# An antibody Fv against Mycobacterium tuberculosis MT3158

The starting design was an antibody Fv modelled against MT3158, an uncharacterized protein from Mycobacterium tuberculosis.

Target: MVRETRVRVARVYEDIDPDDGQRVLVDRIWPHGIRKDDQRVGIWCKDVAPSKELREWYHHQPERFDEFASRYQEELHDSAALAELRKLTGRSVVTPVTATRHVARSHAAVLAQLLNGR

Starting design: VH: EVQLVESGGGLVKPGGSLRLSCAASGFTFSDYFMHWVRQTPEKRLEWVATISDTGSITYFPDSVKGRFTISRDNAKNSLYLQMNSLRAEDTAVYYCARVADYYDLPYTFTIDVWGQGTTVTVSS VL: DIVMTQTPLSLSVTPGQPASISCKSSQRLENSDDDTFLNWYLQKPGQSPQLLIYYLSIRYSGVPDRFSGSGSGTDFTLKISRVEAEDVGVYYCMQDFTDPYTFGGGTKVEIK

All structures and outcomes here were computed, not measured. Numbering runs sequentially along each chain and follows no antibody scheme.

Heavy-chain CDR-H3 lay across the middle of the site, reaching target I29, H32, H59 and A99 through H102. On one flank, CDR-H1 and CDR-H2 met target R11, Y13 and R101. On the other, CDR-L1 and CDR-L2 faced the target helix carrying K52, R55 and E56, while CDR-L3 touched target H32. Each step was compared with the parent sequence, meaning the best design up to that point.

## CDR-H3 and its flanks

Step 1 made heavy-chain F33Y/S56T/P106G/F109L and ranked far worse. In the parent, heavy-chain F33 lay against target Y13, P106 against target A99 and T100, and F109 against target H32, while S56 only grazed the surface. Glycine may have loosened CDR-H3, but the variant could not be placed reliably, and no single change can be blamed.

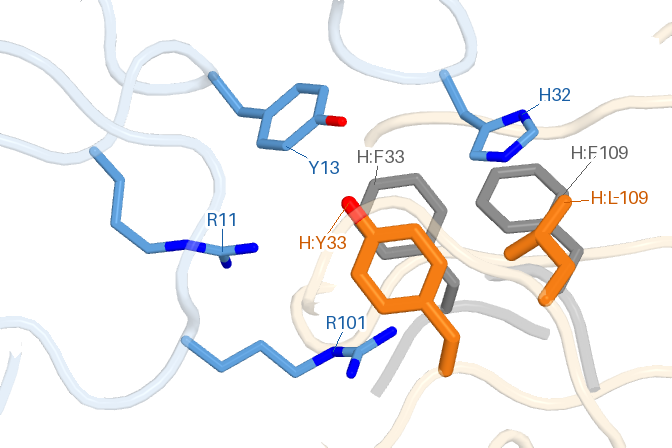
Heavy-chain F33Y/F109L near target Y13 and H32, with old side chains gray, new ones orange and target residues blue. In every panel, a dashed line is a polar contact in that particular model; some don't hold up in repeat predictions, and the text doesn't count them.

Step 2, light-chain I58Y, was expected to enhance affinity and became the parent sequence. This CDR-L2 isoleucine had scarcely reached target H59, whereas tyrosine rested against it. The longer, flat side chain probably offered the histidine ring more surface.

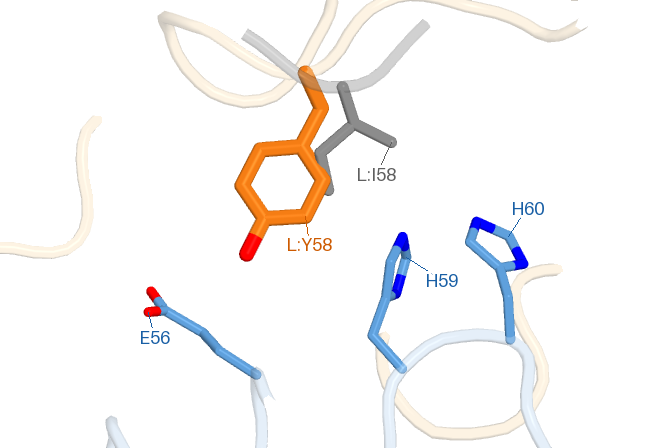
Light-chain I58Y beside target E56, H59 and H60.

Heavy-chain Y103V, in step 3, ranked about the same and was not kept. Valine gave up target Y58 but retained contact with target P62 and H102 and a backbone hydrogen bond to target T100. The large ring therefore seemed dispensable at this CDR-H3 position.

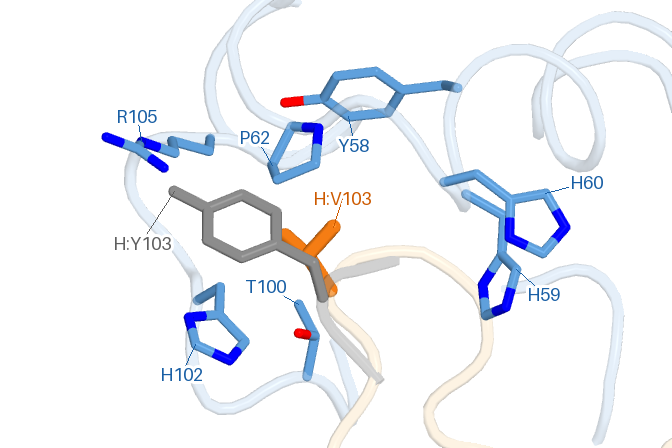
Heavy-chain Y103V among target Y58, P62, T100 and H102.

Step 4 paired heavy-chain Y59H with light-chain Y54Q, underperformed in silico and was dropped. The smaller histidine in CDR-H2 hardly reached target G33, and the framework glutamine lost tyrosine's hydrogen bond to target H60. Either loss of reach could have mattered, despite new CDR-H3 backbone bonds to that same histidine.

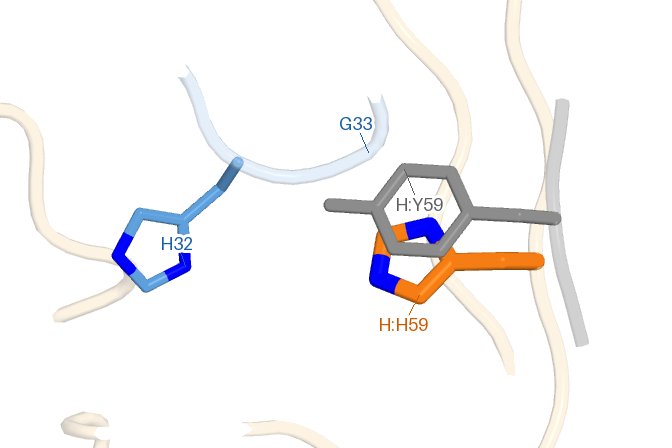
Heavy-chain Y59H next to target H32 and G33.

## Charged residues around the site

With heavy-chain D31S/I57E/Y102S and light-chain Y101K in step 5, predicted binding was far weaker. The changes removed the acid paired with target R101 and a ring lying against target H59 and H60. They also put charges where neutral side chains had met target I34 and H32. Burying charge is costly, but without a dependable structure the cause stayed open.

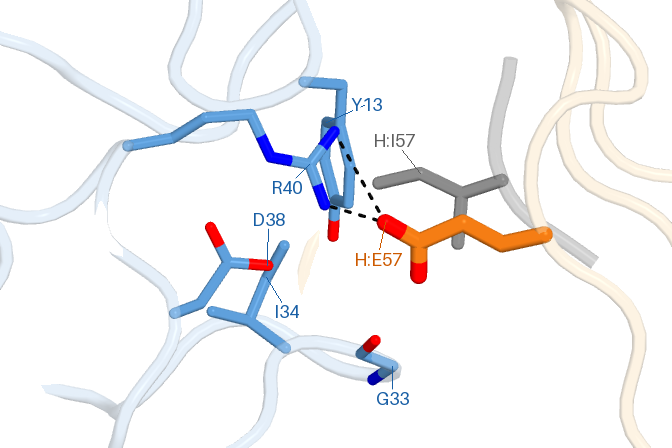
Heavy-chain I57E with target Y13, I34, D38 and R40.

Light-chain D35W/Y55N, step 6, was expected to hurt greatly. Light-chain D35 had formed a salt bridge with target R55, and light-chain Y55 had hydrogen-bonded to target E56. No trustworthy pose emerged. Losing these pairings, or fitting in a bulky tryptophan, plausibly outweighed any relief from removing an acid near target E56.

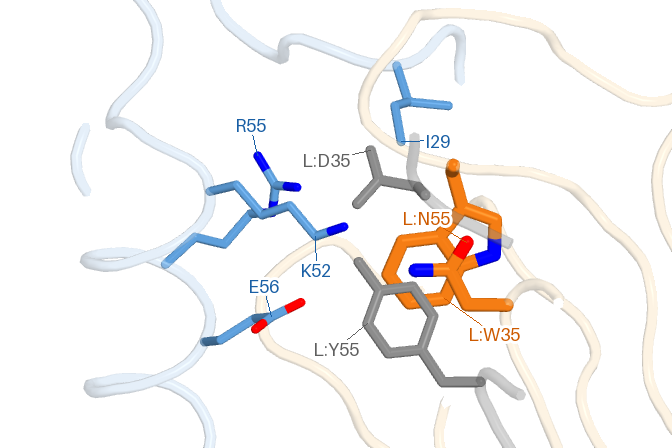
Light-chain D35W/Y55N by target I29, K52, R55 and E56.

Step 7, light-chain D34G/Y58F, outperformed the parent sequence in silico and replaced it. Phenylalanine lay against both E56 and H59 of the target, so this contact needed no hydroxyl. Glycine in CDR-L1 gave up a backbone hydrogen bond to target K52 but thinned a run of aspartates. The gain could have come from either change.

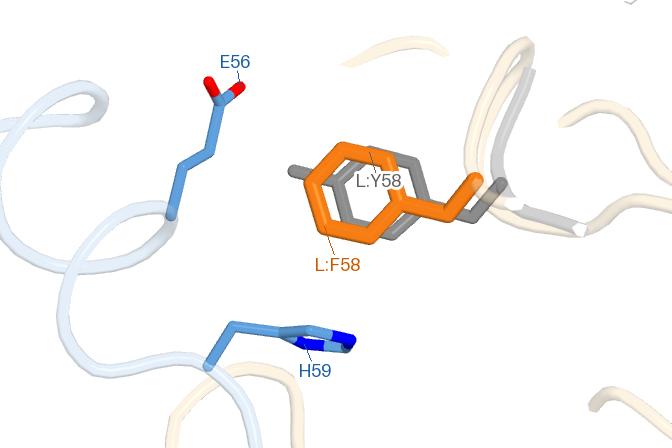
Light-chain Y58F alongside target E56 and H59.

Step 8 combined heavy-chain D31E/S56R with light-chain G34D/F58I and ranked far worse. It restored the starting light-chain residues, removing the ring beside target H59. It also lengthened the acid facing target R101 and replaced a serine bonded to the backbone of target Y13. The modelled placement was too uncertain to separate these effects.

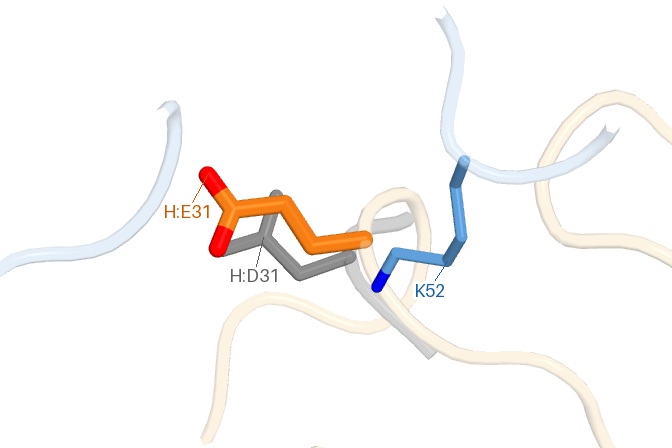
Heavy-chain D31E, with the old binder laid onto the new pose and target K52 drawn.

## CDR-H2, CDR-L3 and the target loops

In step 9, heavy-chain S56R with light-chain Y101F was expected to reduce affinity, so the parent stayed. Arginine gained a salt bridge to target D15, while phenylalanine still touched target H32 but could not hydrogen-bond to it. The missing hydroxyl was one possible cause, although contacts also shifted in CDR-H2 and CDR-H3.

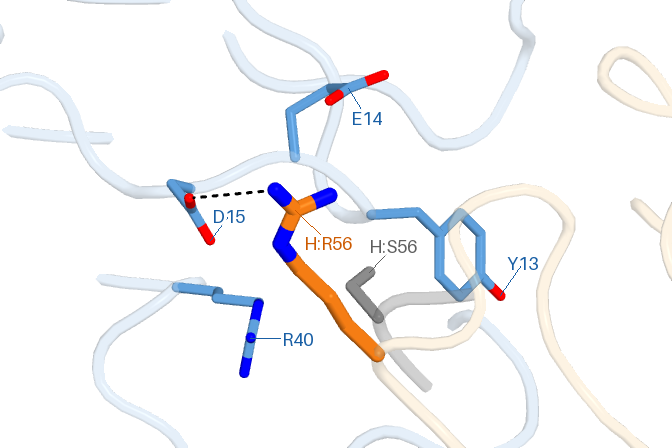
Heavy-chain S56R near target Y13, E14, D15 and R40.

Light-chain Y101L alone, step 10, probably ranked worse and was set aside. Leucine made no hydrogen bond to target H32 and only brushed it. Though uncertain, this result fitted a preference for tyrosine, which offers histidine both a ring and a polar partner.

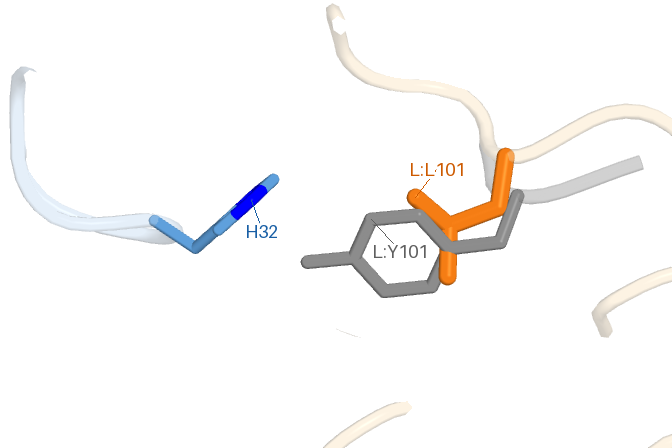
Light-chain Y101L beside target H32.

Step 11 joined heavy-chain S56R/I57V/D104G to light-chain P100S; predicted binding was stronger, and all four were carried forward. Arginine again paired with target D15. Valine kept target Y13, G33 and I34 but let go of target R40, glycine lost contact with target H59, and serine, like the proline before it, had no steady partner.

Elsewhere, heavy-chain T54 bonded to the backbone of target Y13, and light-chain D33 paired with target R55. These polar contacts may explain the gain, but no change was isolated. Arginine's presence here did make the light-chain change the likelier cause in step 9.

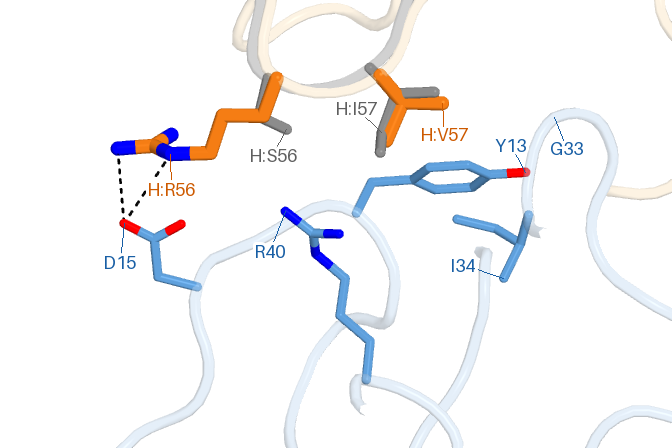
Heavy-chain S56R/I57V with target Y13, D15, G33, I34 and R40.

## Along CDR-H3 and its neighbours

Heavy-chain D101N/Y103N, step 12, underperformed the new parent in silico. Heavy-chain N101 still touched target R101 but lacked the charge for a salt bridge. Heavy-chain N103 bonded to the target backbone and lost target P62. Since valine had been tolerated there, the missing charge or the loss of nonpolar surface seemed a likelier cause than losing the ring itself.

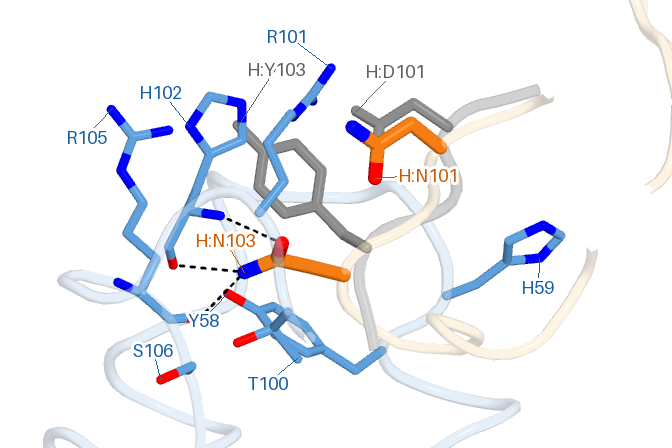
Heavy-chain D101N/Y103N among target R101, H102 and R105.

Step 13 made heavy-chain F33Y/Y107E and light-chain S32Y/T98Q, a set expected to reduce affinity sharply. Heavy-chain Y107 had rested on target D27 and I29, an unpromising setting for an acid, and light-chain S32 had hydrogen-bonded to target R28. With no reliable model of the complex, charge repulsion remained a guess.

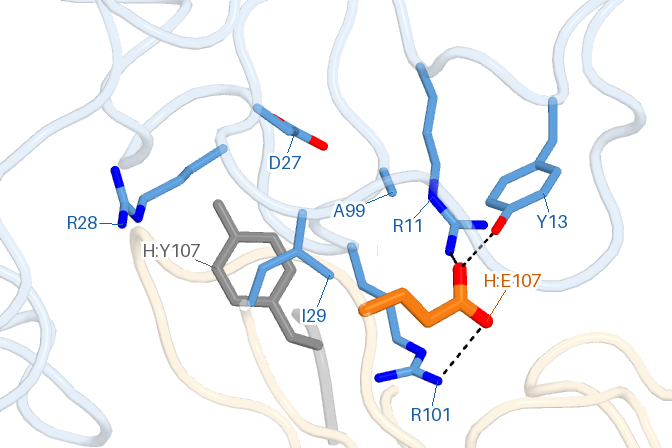
Heavy-chain Y107E with target Y13, D27, R28 and I29.

Step 14, heavy-chain V57T/Y107E, ranked worse. Threonine hydrogen-bonded to target R40 but no longer covered target G33 and I34. Glutamate met target Y13 and A99 instead of D27 and I29. New hydrogen bonds apparently did not repay the packing lost at one or both positions.

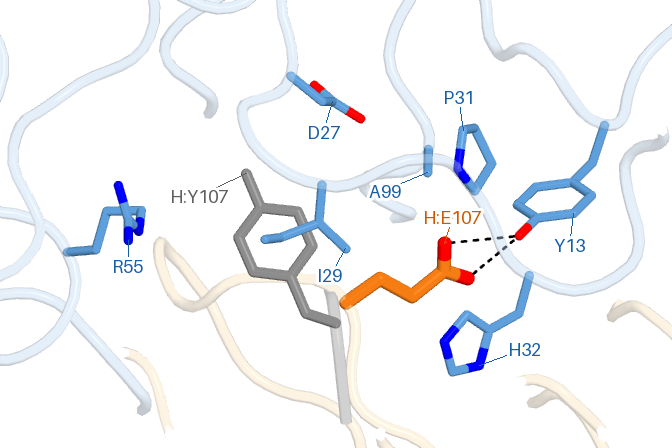
Heavy-chain Y107E amid target Y13, D27, I29 and A99.

Heavy-chain R56N/V57I/Y102F/Y103F left predicted binding about level in step 15, and the parent was retained. Asparagine replaced the salt bridge to target D15 with a hydrogen bond, and isoleucine reached target R40. The phenylalanines spread over target Y58 through P62. Gains and losses may have cancelled, or these positions may simply have been tolerant.

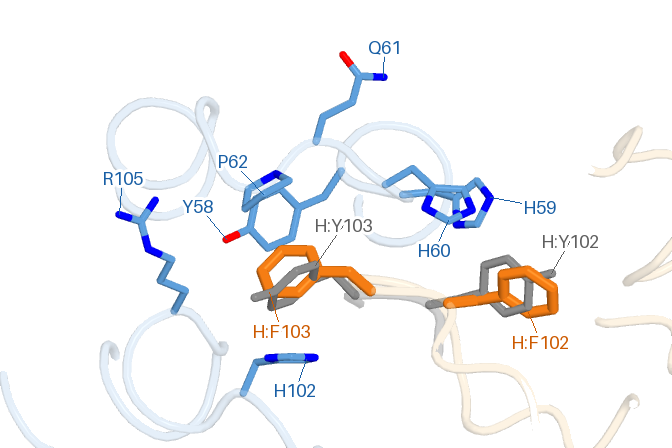
Heavy-chain Y102F/Y103F by target Y58, H59, H60, P62 and H102.

Step 16, heavy-chain Y107D, ranked far worse. Aspartate kept target I29 and even formed a salt bridge with target R55, but lost tyrosine's contact with target D27. This single change suggested that the site wanted a broad, neutral side chain, and that a salt bridge could not offset stripping water from an acid near another acid.

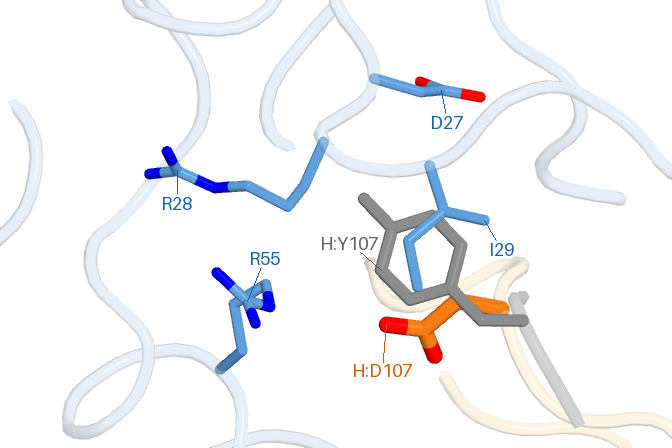
Heavy-chain Y107D near target D27, R28, I29 and R55.

Heavy-chain F33Y/R56S/Y102F/P106G, step 17, was expected to hurt badly. It gave no credible pose, so new contacts could not explain the result. Like step 1, it added a hydroxyl beside target Y13 and removed the rigid proline against target A99 and T100. That shared pair was suspect, but neither change was tested alone.

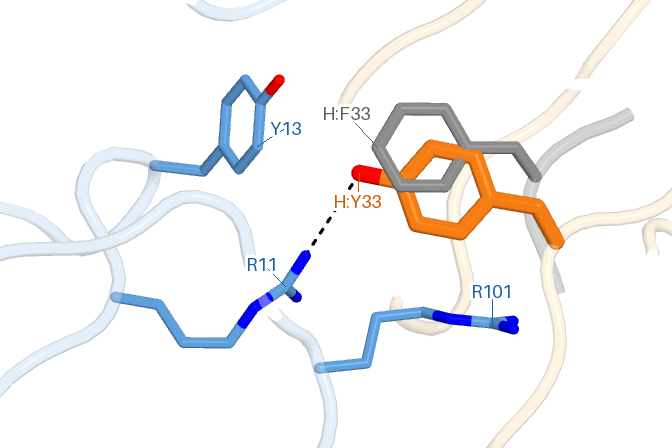
Heavy-chain F33Y with target R11, Y13 and R101.

Step 18 made heavy-chain R56H/L105E/Y107W with light-chain G34Q, and predicted binding was weaker. Histidine lost the salt bridge to target D15. Glutamate sat near the like-charged target D27, whereas leucine had covered target H59. Tryptophan kept target I29, and glutamine only skimmed target K52. Light-chain D33 also lost its salt bridges, so poorer charge matching was a plausible cause.

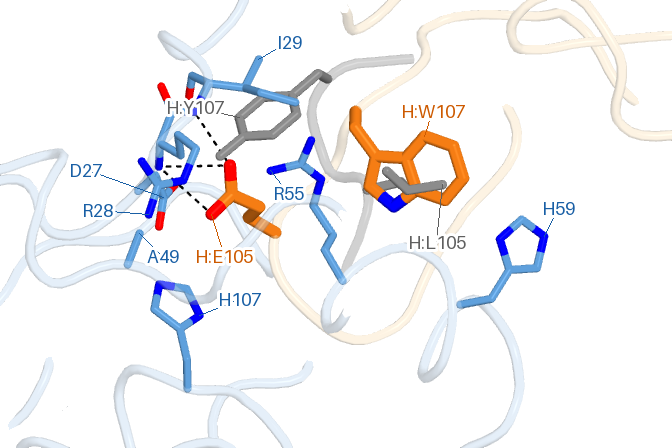
Heavy-chain L105E/Y107W near target D27, I29, R55 and H59, with the old binder laid onto the new pose.

## The whole interface

The best design came from step 11 and ranked far better than the start, with a confidently predicted interface. It carried heavy-chain S56R/I57V/D104G and light-chain D34G/I58F/P100S.

Final design: VH: EVQLVESGGGLVKPGGSLRLSCAASGFTFSDYFMHWVRQTPEKRLEWVATISDTGRVTYFPDSVKGRFTISRDNAKNSLYLQMNSLRAEDTAVYYCARVADYYGLPYTFTIDVWGQGTTVTVSS VL: DIVMTQTPLSLSVTPGQPASISCKSSQRLENSDGDTFLNWYLQKPGQSPQLLIYYLSFRYSGVPDRFSGSGSGTDFTLKISRVEAEDVGVYYCMQDFTDSYTFGGGTKVEIK

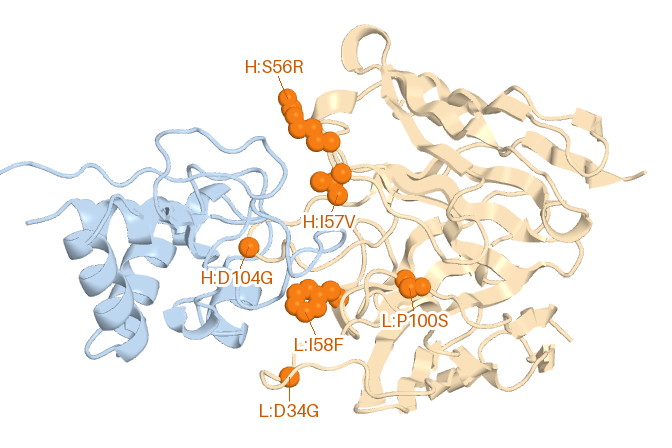
The final complex, with the target pale blue, the binder pale orange and side chains that differ from the start as orange spheres.

The predictions favored aromatic side chains at light-chain 58 against target H59 and at heavy-chain 107 against target D27 and I29. Less certainly, they favored tyrosine at light-chain 101 for its hydrogen bond to target H32. Single changes supported each of these preferences.

On the evidence of grouped changes, they also favored keeping acids opposite the target's arginines: heavy-chain D101 at target R101, and light-chain D35 at target R55. Heavy-chain 56 could reach target D15 with arginine or asparagine, heavy-chain 57 suited valine or isoleucine, and heavy-chain 103 accepted tyrosine, phenylalanine or valine.

The changes to avoid, by these predictions, were acids in place of the packing residues at heavy-chain 107 and perhaps 57 and 105, and combinations that disturbed heavy-chain F33 and P106 or light-chain D35 and Y55.